Biochemist: This site on a helix-turn-helix domain-containing protein mixes acidic and basic side chains with small polar residues and nonpolar patches. How does a nanobody satisfy all of them at once?

The target sequence is MSKEGAAGVSKTRTSFYRRLYLAHLIATGTDTVVAIMAATGMPRRTAQDTLSALAELDLLCEFEQTPGARHQQGHYRISDWGPINPAWVAAHIDQIRQTLGYP

The starting nanobody is QVQLQESGGGLVQAGGSLRLSCAASGTTGIIPRMGWYRQAPGKEREFVAAIGYRGSTDYADSVKGRFTISRDNAKNTVYLQMNSLKPEDTAVYYCAVEALDPVTYLTYDYWGQGTQVTVSS

The two are predicted to dock like this:
Amino acid sequence: MSKEGAAGVSKTRTSFYRRLYLAHLIATGTDTVVAIMAATGMPRRTAQDTLSALAELDLLCEFEQTPGARHQQGHYRISDWGPINPAWVAAHIDQIRQTLGYP
Amino acid sequence: QVQLQESGGGLVQAGGSLRLSCAASGTTGIIPRMGWYRQAPGKEREFVAAIGYRGSTDYADSVKGRFTISRDNAKNTVYLQMNSLKPEDTAVYYCAVEALDPVTYLTYDYWGQGTQVTVSS
């Protein structure tokens, strides 16, 4: 018999919080894979997978290529938050970070 | 609305240095990204350098190693240190920012009026 009150942080909550955290980082200027890795300590694959997964929330995150620069130079921008309330995310960002175990 | 004020342009001999500044005002929010573009007479505007809020930098190949971008977040000011200047660097330099709308949490682009840099041979 499962006890609701004894549950730890679920994989669903952790996955959802990671996506919220990355969207907030991007919106506030941590907007490249390298910058995200440096800020969170997450591996490159995790950062790339989480970026790809933002679309599953109807959160539109677009890569803006640097004009005239070398291939693949650019940064990410949030173009539509969809159903996500960014003010709520910003207000709870320390709780989200701590739940994820990020610095 | 965001306003950008560039300074530091001028005339300099080849091999010399200049430091451009651009102060952003009219917002109390974070400016996630600040940068510089340039346009020489008869040419299209081209990217020079950009810097993110947490210090990540990006440079055009033509300036890498010679130009250094930095920012002061407390002053909402971006700087471009231009060393080893060449006549090919002669252009109007434009400050550009992506400023965060505190209601929508989306960014919008703003441009300065430009400052002239002339490098004589």

Structural biologist: Charge and shape have to be matched locally, so each swap is judged against the current lead, initially the starting nanobody. All structures and binding effects here are computed, and none has been tested experimentally. Numbering runs sequentially along each chain rather than by an antibody scheme.

Biochemist: The first candidate is p.Ile30Asn. In CDR1, Ile30 rests against the target's Thr28. What happens?

Structural biologist: Predicted affinity is lower, and the model cannot place the variant reliably, so its contacts are unknown. Asparagine is similar in size but polar, and probably makes a poorer partner for the threonine's methyl group.

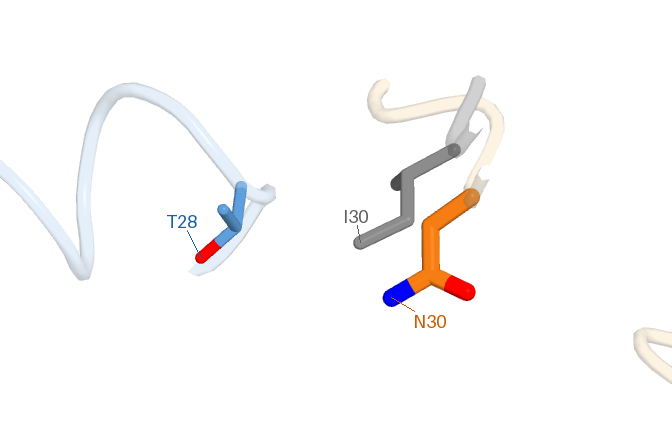
The p.Ile30Asn swap beside target Thr28, with the old side chain gray, the new one orange and target residues blue. Dashes in these pictures mark polar contacts in a single prediction; the text follows the consensus of the predictions, so the two can differ.

Biochemist: What about p.Asp109Gln? Asp109, in CDR3, forms a salt bridge with the target's Arg77.

Structural biologist: That candidate ranks far lower, with no dependable binding mode. Glutamine can hydrogen-bond but is neutral and longer, so either lost charge or altered reach could be responsible.

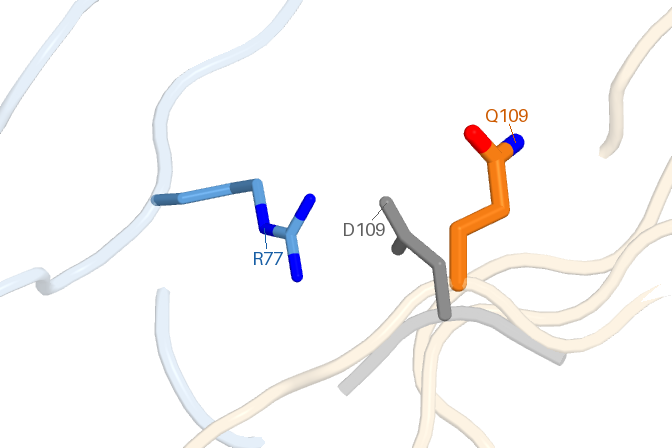
The p.Asp109Gln swap near target Arg77, with the variant overlaid on the earlier design's pose.

Biochemist: Next is p.Tyr53Thr + p.Glu98Tyr. Tyr53 in CDR2 lies against target Gly29. Glu98 in CDR3 touches target His75 and Arg77, hydrogen-bonding to the first and forming a salt bridge with the second, but sits near the like-charged target Glu64.

Structural biologist: The modelled interface deteriorates sharply, leaving the pose uncertain. Tyrosine at 98 puts a neutral ring among charges, while threonine at 53 may be too short to reach Gly29. I cannot separate their effects.

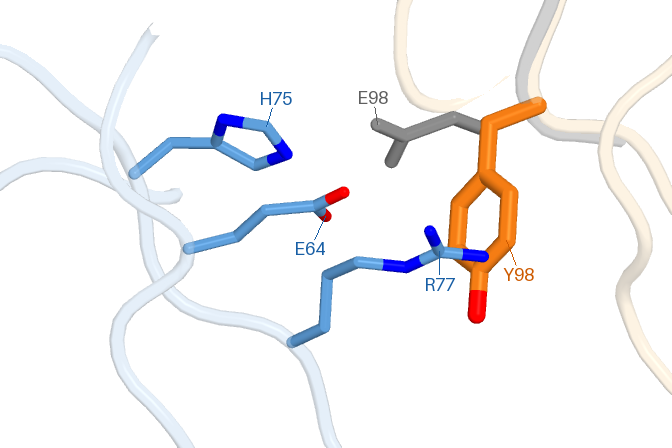
The p.Glu98Tyr swap among target Glu64, His75 and Arg77, superimposed on the earlier design's pose.

Biochemist: And p.Tyr105Leu? This CDR3 tyrosine nestles against the target's Trp81, Pro86, Ala87 and Ala90, with a backbone hydrogen bond to Trp81.

Structural biologist: Predicted affinity falls steeply, and no trustworthy pose emerges. Leucine retains the backbone groups and is hydrophobic, which suggests that this patch needs the breadth of an aromatic ring.

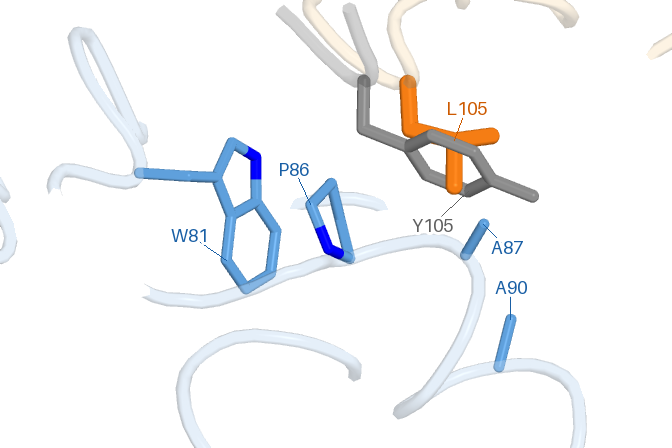
The p.Tyr105Leu swap with target Trp81, Pro86, Ala87 and Ala90.

Biochemist: Its neighbor Leu106 sits against the target's Ile78, Ser79 and Trp81. How does p.Leu106Met fare?

Structural biologist: It is expected to hurt badly, and the model does not settle on an arrangement. Methionine is also nonpolar, but unbranched and more flexible. Leucine's compact fork may fit this stretch of target better.

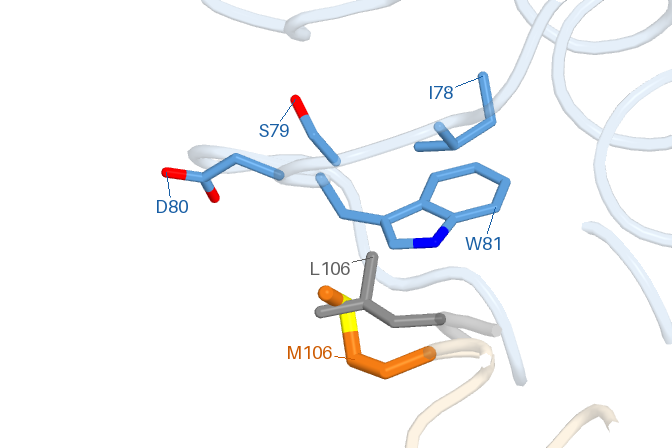
The p.Leu106Met swap alongside target Ile78, Ser79, Asp80 and Trp81.

Biochemist: Back in CDR1, Arg33 makes a salt bridge with target Asp31, and both touches and hydrogen-bonds to target His75. What does p.Arg33Asn do?

Structural biologist: Predicted affinity is much lower, with the binder's placement in doubt. Asparagine has neither the positive charge nor the length of arginine, so it probably cannot serve both partners.

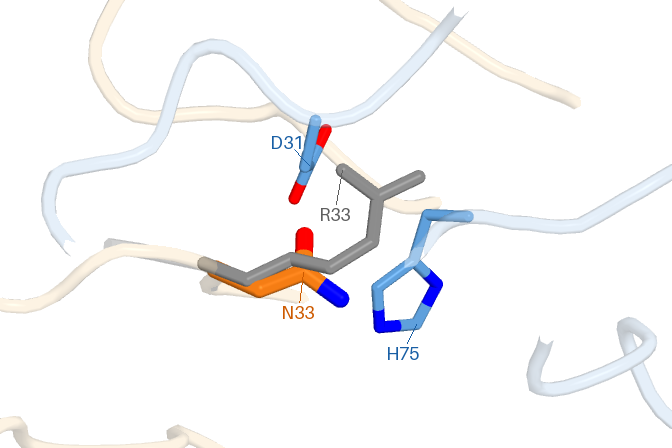
The p.Arg33Asn swap near target Asp31 and His75, laid over the earlier design's pose.

Biochemist: Now p.Glu98Trp + p.Tyr105Leu. That replaces both the glutamate beside target His75 and Arg77 and the ring on the target's Trp81 patch.

Structural biologist: This pair ranks far below the current lead and yields no reliable contacts. Since p.Tyr105Leu alone already causes a large predicted loss, we learn little about tryptophan at 98, except that it does not rescue the design.

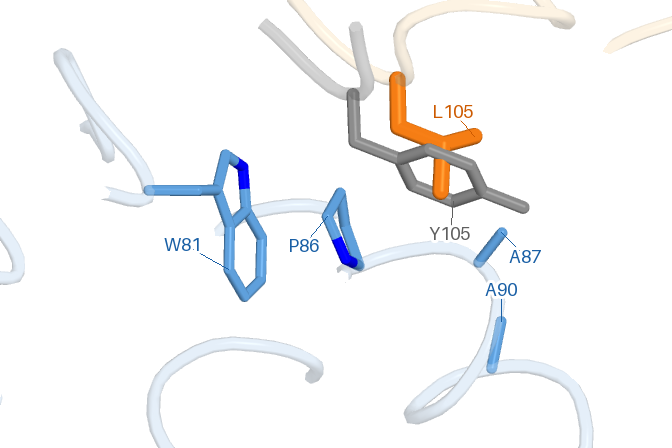
The p.Tyr105Leu swap from this pair, with target Trp81, Pro86, Ala87 and Ala90.

Biochemist: Consider p.Thr28Val + p.Asp58Ser. The binder's own Thr28, in CDR1, has no stable target contact. Asp58, in CDR2, hydrogen-bonds to target Thr66 and Gln73.

Structural biologist: There is a large fall in predicted affinity, and the docking is uncertain. Serine may be too short to keep those hydrogen bonds, though valine could also disturb CDR1. This pair alone cannot assign the loss.

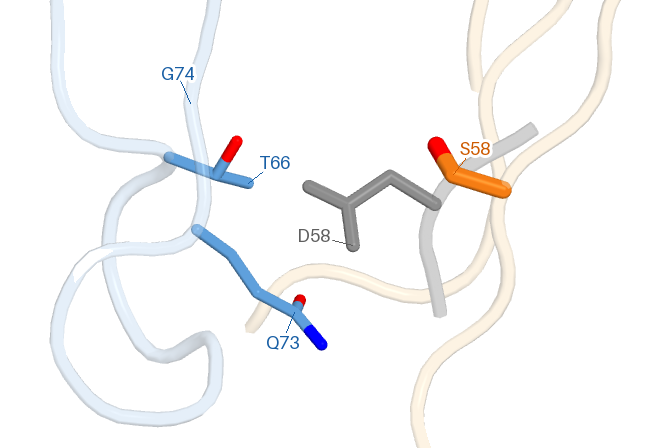
The p.Asp58Ser swap near target Thr66, Gln73 and Gly74.

Biochemist: What of p.Arg33Ser + p.Tyr59Phe? Arg33 links target Asp31 and His75, while Tyr59 in CDR2 only grazes target Gln73.

Structural biologist: The candidate ranks much lower, without a convincing pose. Losing the arginine is the likelier cause, given the asparagine result, but the removal of Tyr59's hydroxyl is not examined separately.

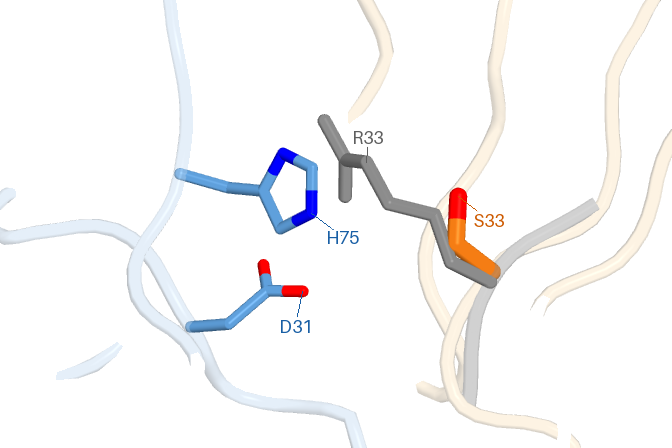
The p.Arg33Ser swap by target Asp31 and His75, with the variant placed on the earlier design's pose.

Biochemist: With p.Asp109Asn, the residue that pairs with target Arg77 keeps nearly the same shape. How does that compare?

Structural biologist: Predicted affinity again falls a long way, and the complex is poorly defined. Both amides fare badly despite their different lengths, which points to negative charge as the important property at 109.

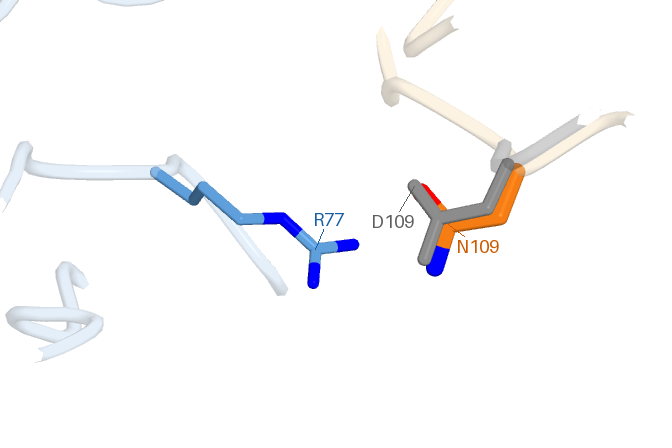
The p.Asp109Asn swap beside target Arg77.

Biochemist: Then p.Arg33Leu + p.Thr107Trp. Arg33 engages target Asp31 and His75, and Thr107 in CDR3 hydrogen-bonds to target Arg77 through both backbone and side chain.

Structural biologist: Together they are expected to hurt severely, and I have no dependable pose to read. Leucine cannot form a salt bridge, and tryptophan trades a small hydroxyl-bearing group for bulk. Either could matter, although every candidate lacking Arg33 ranks far lower.

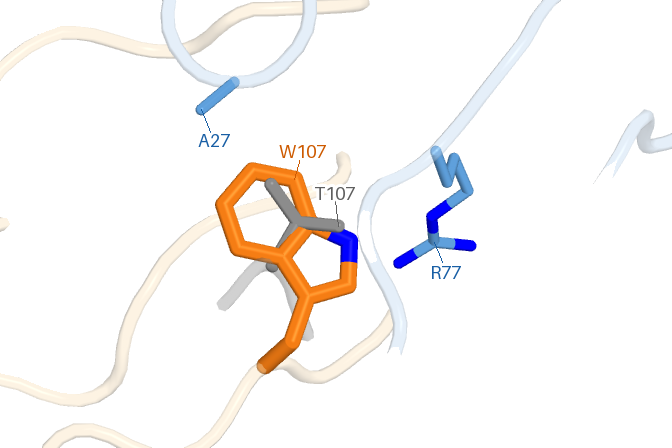
The p.Thr107Trp swap near target Ala27 and Arg77, overlaid on the earlier design's pose.

Biochemist: How about p.Arg54Trp + p.Glu98Arg? Arg54 in CDR2 leans on target Thr30. Glu98 bonds with target His75 and Arg77 while lying near Glu64.

Structural biologist: The modelled interface improves, and this becomes the current lead. Trp54 keeps the contact with Thr30 and adds a hydrogen bond to it. Arg98 forms a salt bridge with Glu64 and still hydrogen-bonds to His75. It also lies against Arg77, now a like charge, which the binder's Asp109 may help offset. Elsewhere, binder Pro32 gains contact with target Gly29, and binder Asp58 settles against target Thr66. Either swap could supply the gain, so both are carried forward.

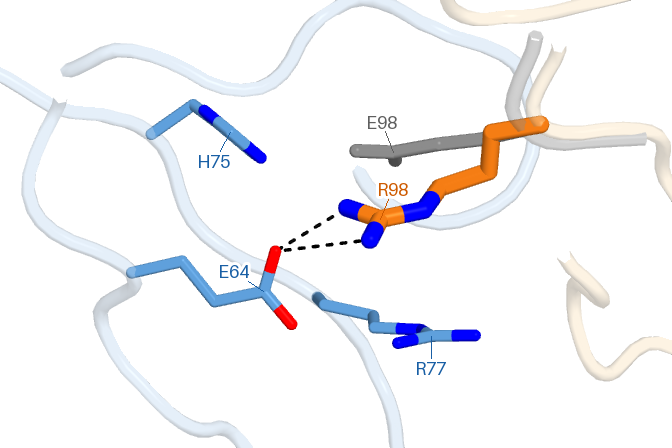
The p.Glu98Arg swap among target Glu64, His75 and Arg77.

Biochemist: In that lead, Tyr53 only brushes the target's Thr28 and Gly29. What follows from p.Tyr53Leu?

Structural biologist: Predicted affinity rises, so Leu53 joins the current lead. It sits properly against Gly29. Glycine leaves its backbone exposed, and a medium-sized nonpolar side chain may approach that surface more easily than a long, rigid ring.

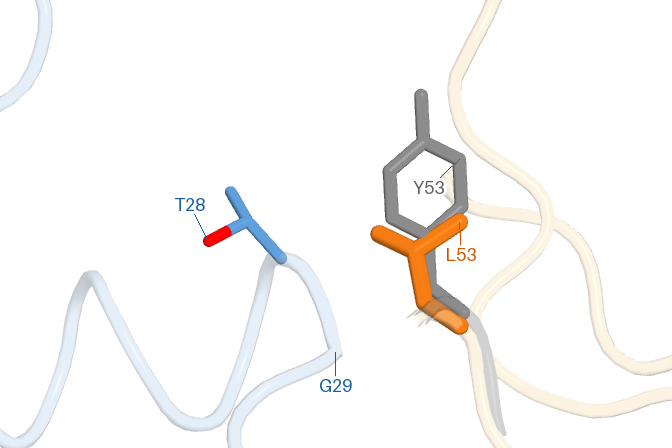
The p.Tyr53Leu swap next to target Thr28 and Gly29.

Biochemist: Thr104, in CDR3, makes only glancing contact with target Trp81 and Pro86. What is the effect of p.Thr104Leu?

Structural biologist: Predicted affinity is essentially unchanged, and the lead keeps threonine. Leucine skims the same residues just as lightly, so its extra nonpolar surface apparently finds little to bury.

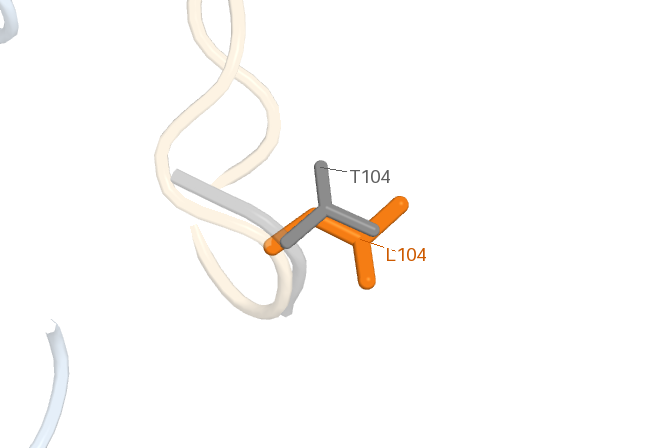
The p.Thr104Leu swap, with no target residue close enough to be drawn.

Biochemist: And p.Pro32Thr? In the current lead, this CDR1 proline touches target Gly29.

Structural biologist: It ranks higher and is carried forward. Thr32 lies against the target's Thr28 as well as Gly29. Removing the proline ring may let the loop follow this turn more closely, though that is an inference.

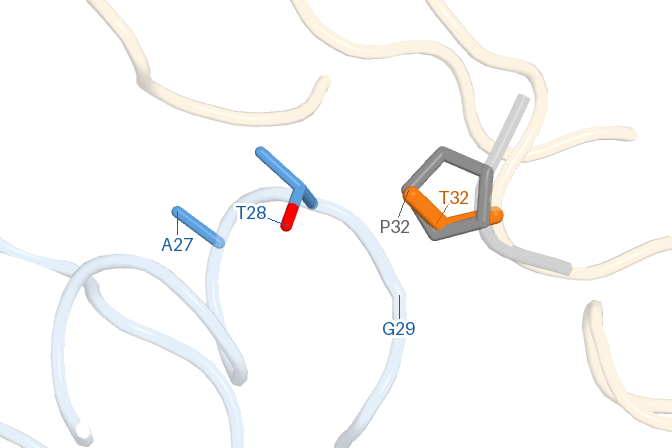
The p.Pro32Thr swap beside target Ala27, Thr28 and Gly29.

Biochemist: Take p.Asp58Ser on its own. Asp58 now rests against target Thr66 and hydrogen-bonds to it.

Structural biologist: Predicted affinity is lower, so aspartate stays. Ser58 loses the hydrogen bond and makes only faint contact with target Thr66 and Gln73, probably for lack of reach. That fits the earlier pair containing this swap, although the background differs.

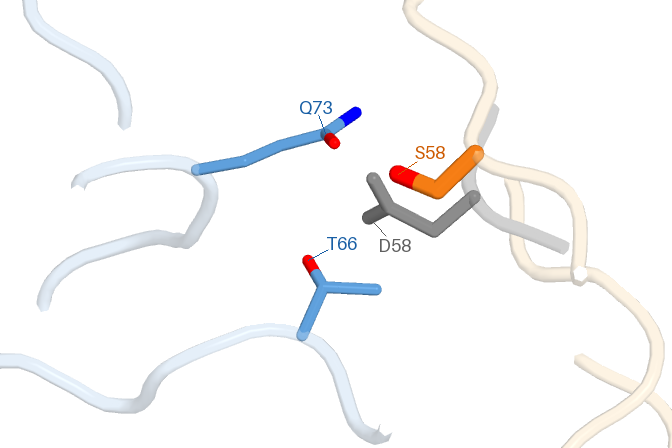
The p.Asp58Ser swap with target Thr66 and Gln73.

Biochemist: Which design comes out best overall?

Structural biologist: The one carrying p.Pro32Thr + p.Tyr53Leu + p.Arg54Trp + p.Glu98Arg. It ranks far higher than the start, and its interface is modelled with confidence.

Its sequence is QVQLQESGGGLVQAGGSLRLSCAASGTTGIITRMGWYRQAPGKEREFVAAIGLWGSTDYADSVKGRFTISRDNAKNTVYLQMNSLKPEDTAVYYCAVRALDPVTYLTYDYWGQGTQVTVSS

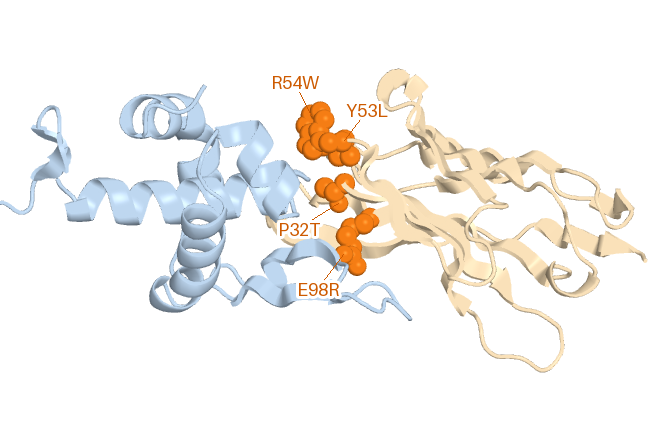
The whole final complex, with the target pale blue, the binder pale orange and side chains that differ from the start as orange spheres.

Biochemist: So what does this target want from a binder?

Structural biologist: The predictions favor a long cation at binder position 33 for target Asp31 and His75, and a carboxylate at 109 for target Arg77. They favor aromatic Tyr105 on the target's Trp81 patch, branched Leu106 against target Ile78 and Ser79, and Asp58 reaching target Thr66. Binder Thr107 adds hydrogen bonds to target Arg77, while framework Phe47 and CDR3 Leu100 cover target Thr66 and Pro67, and Ala27, respectively, though none of those binder positions is varied alone.

The room for predicted gain lies around the target's Thr28 to Thr30 turn and possibly at Glu64. The turn suits nonpolar Ile30, small Thr32 and aliphatic Leu53 on the binder. Trp54 facing target Thr30 and Arg98 facing target Glu64 are supported only as a pair. The predictions argue against neutralizing 33 or 109, trading the ring at 105 for leucine, putting methionine at 106, shortening 58 or placing a polar amide at 30, and they show no reward for extra hydrophobic bulk at 104.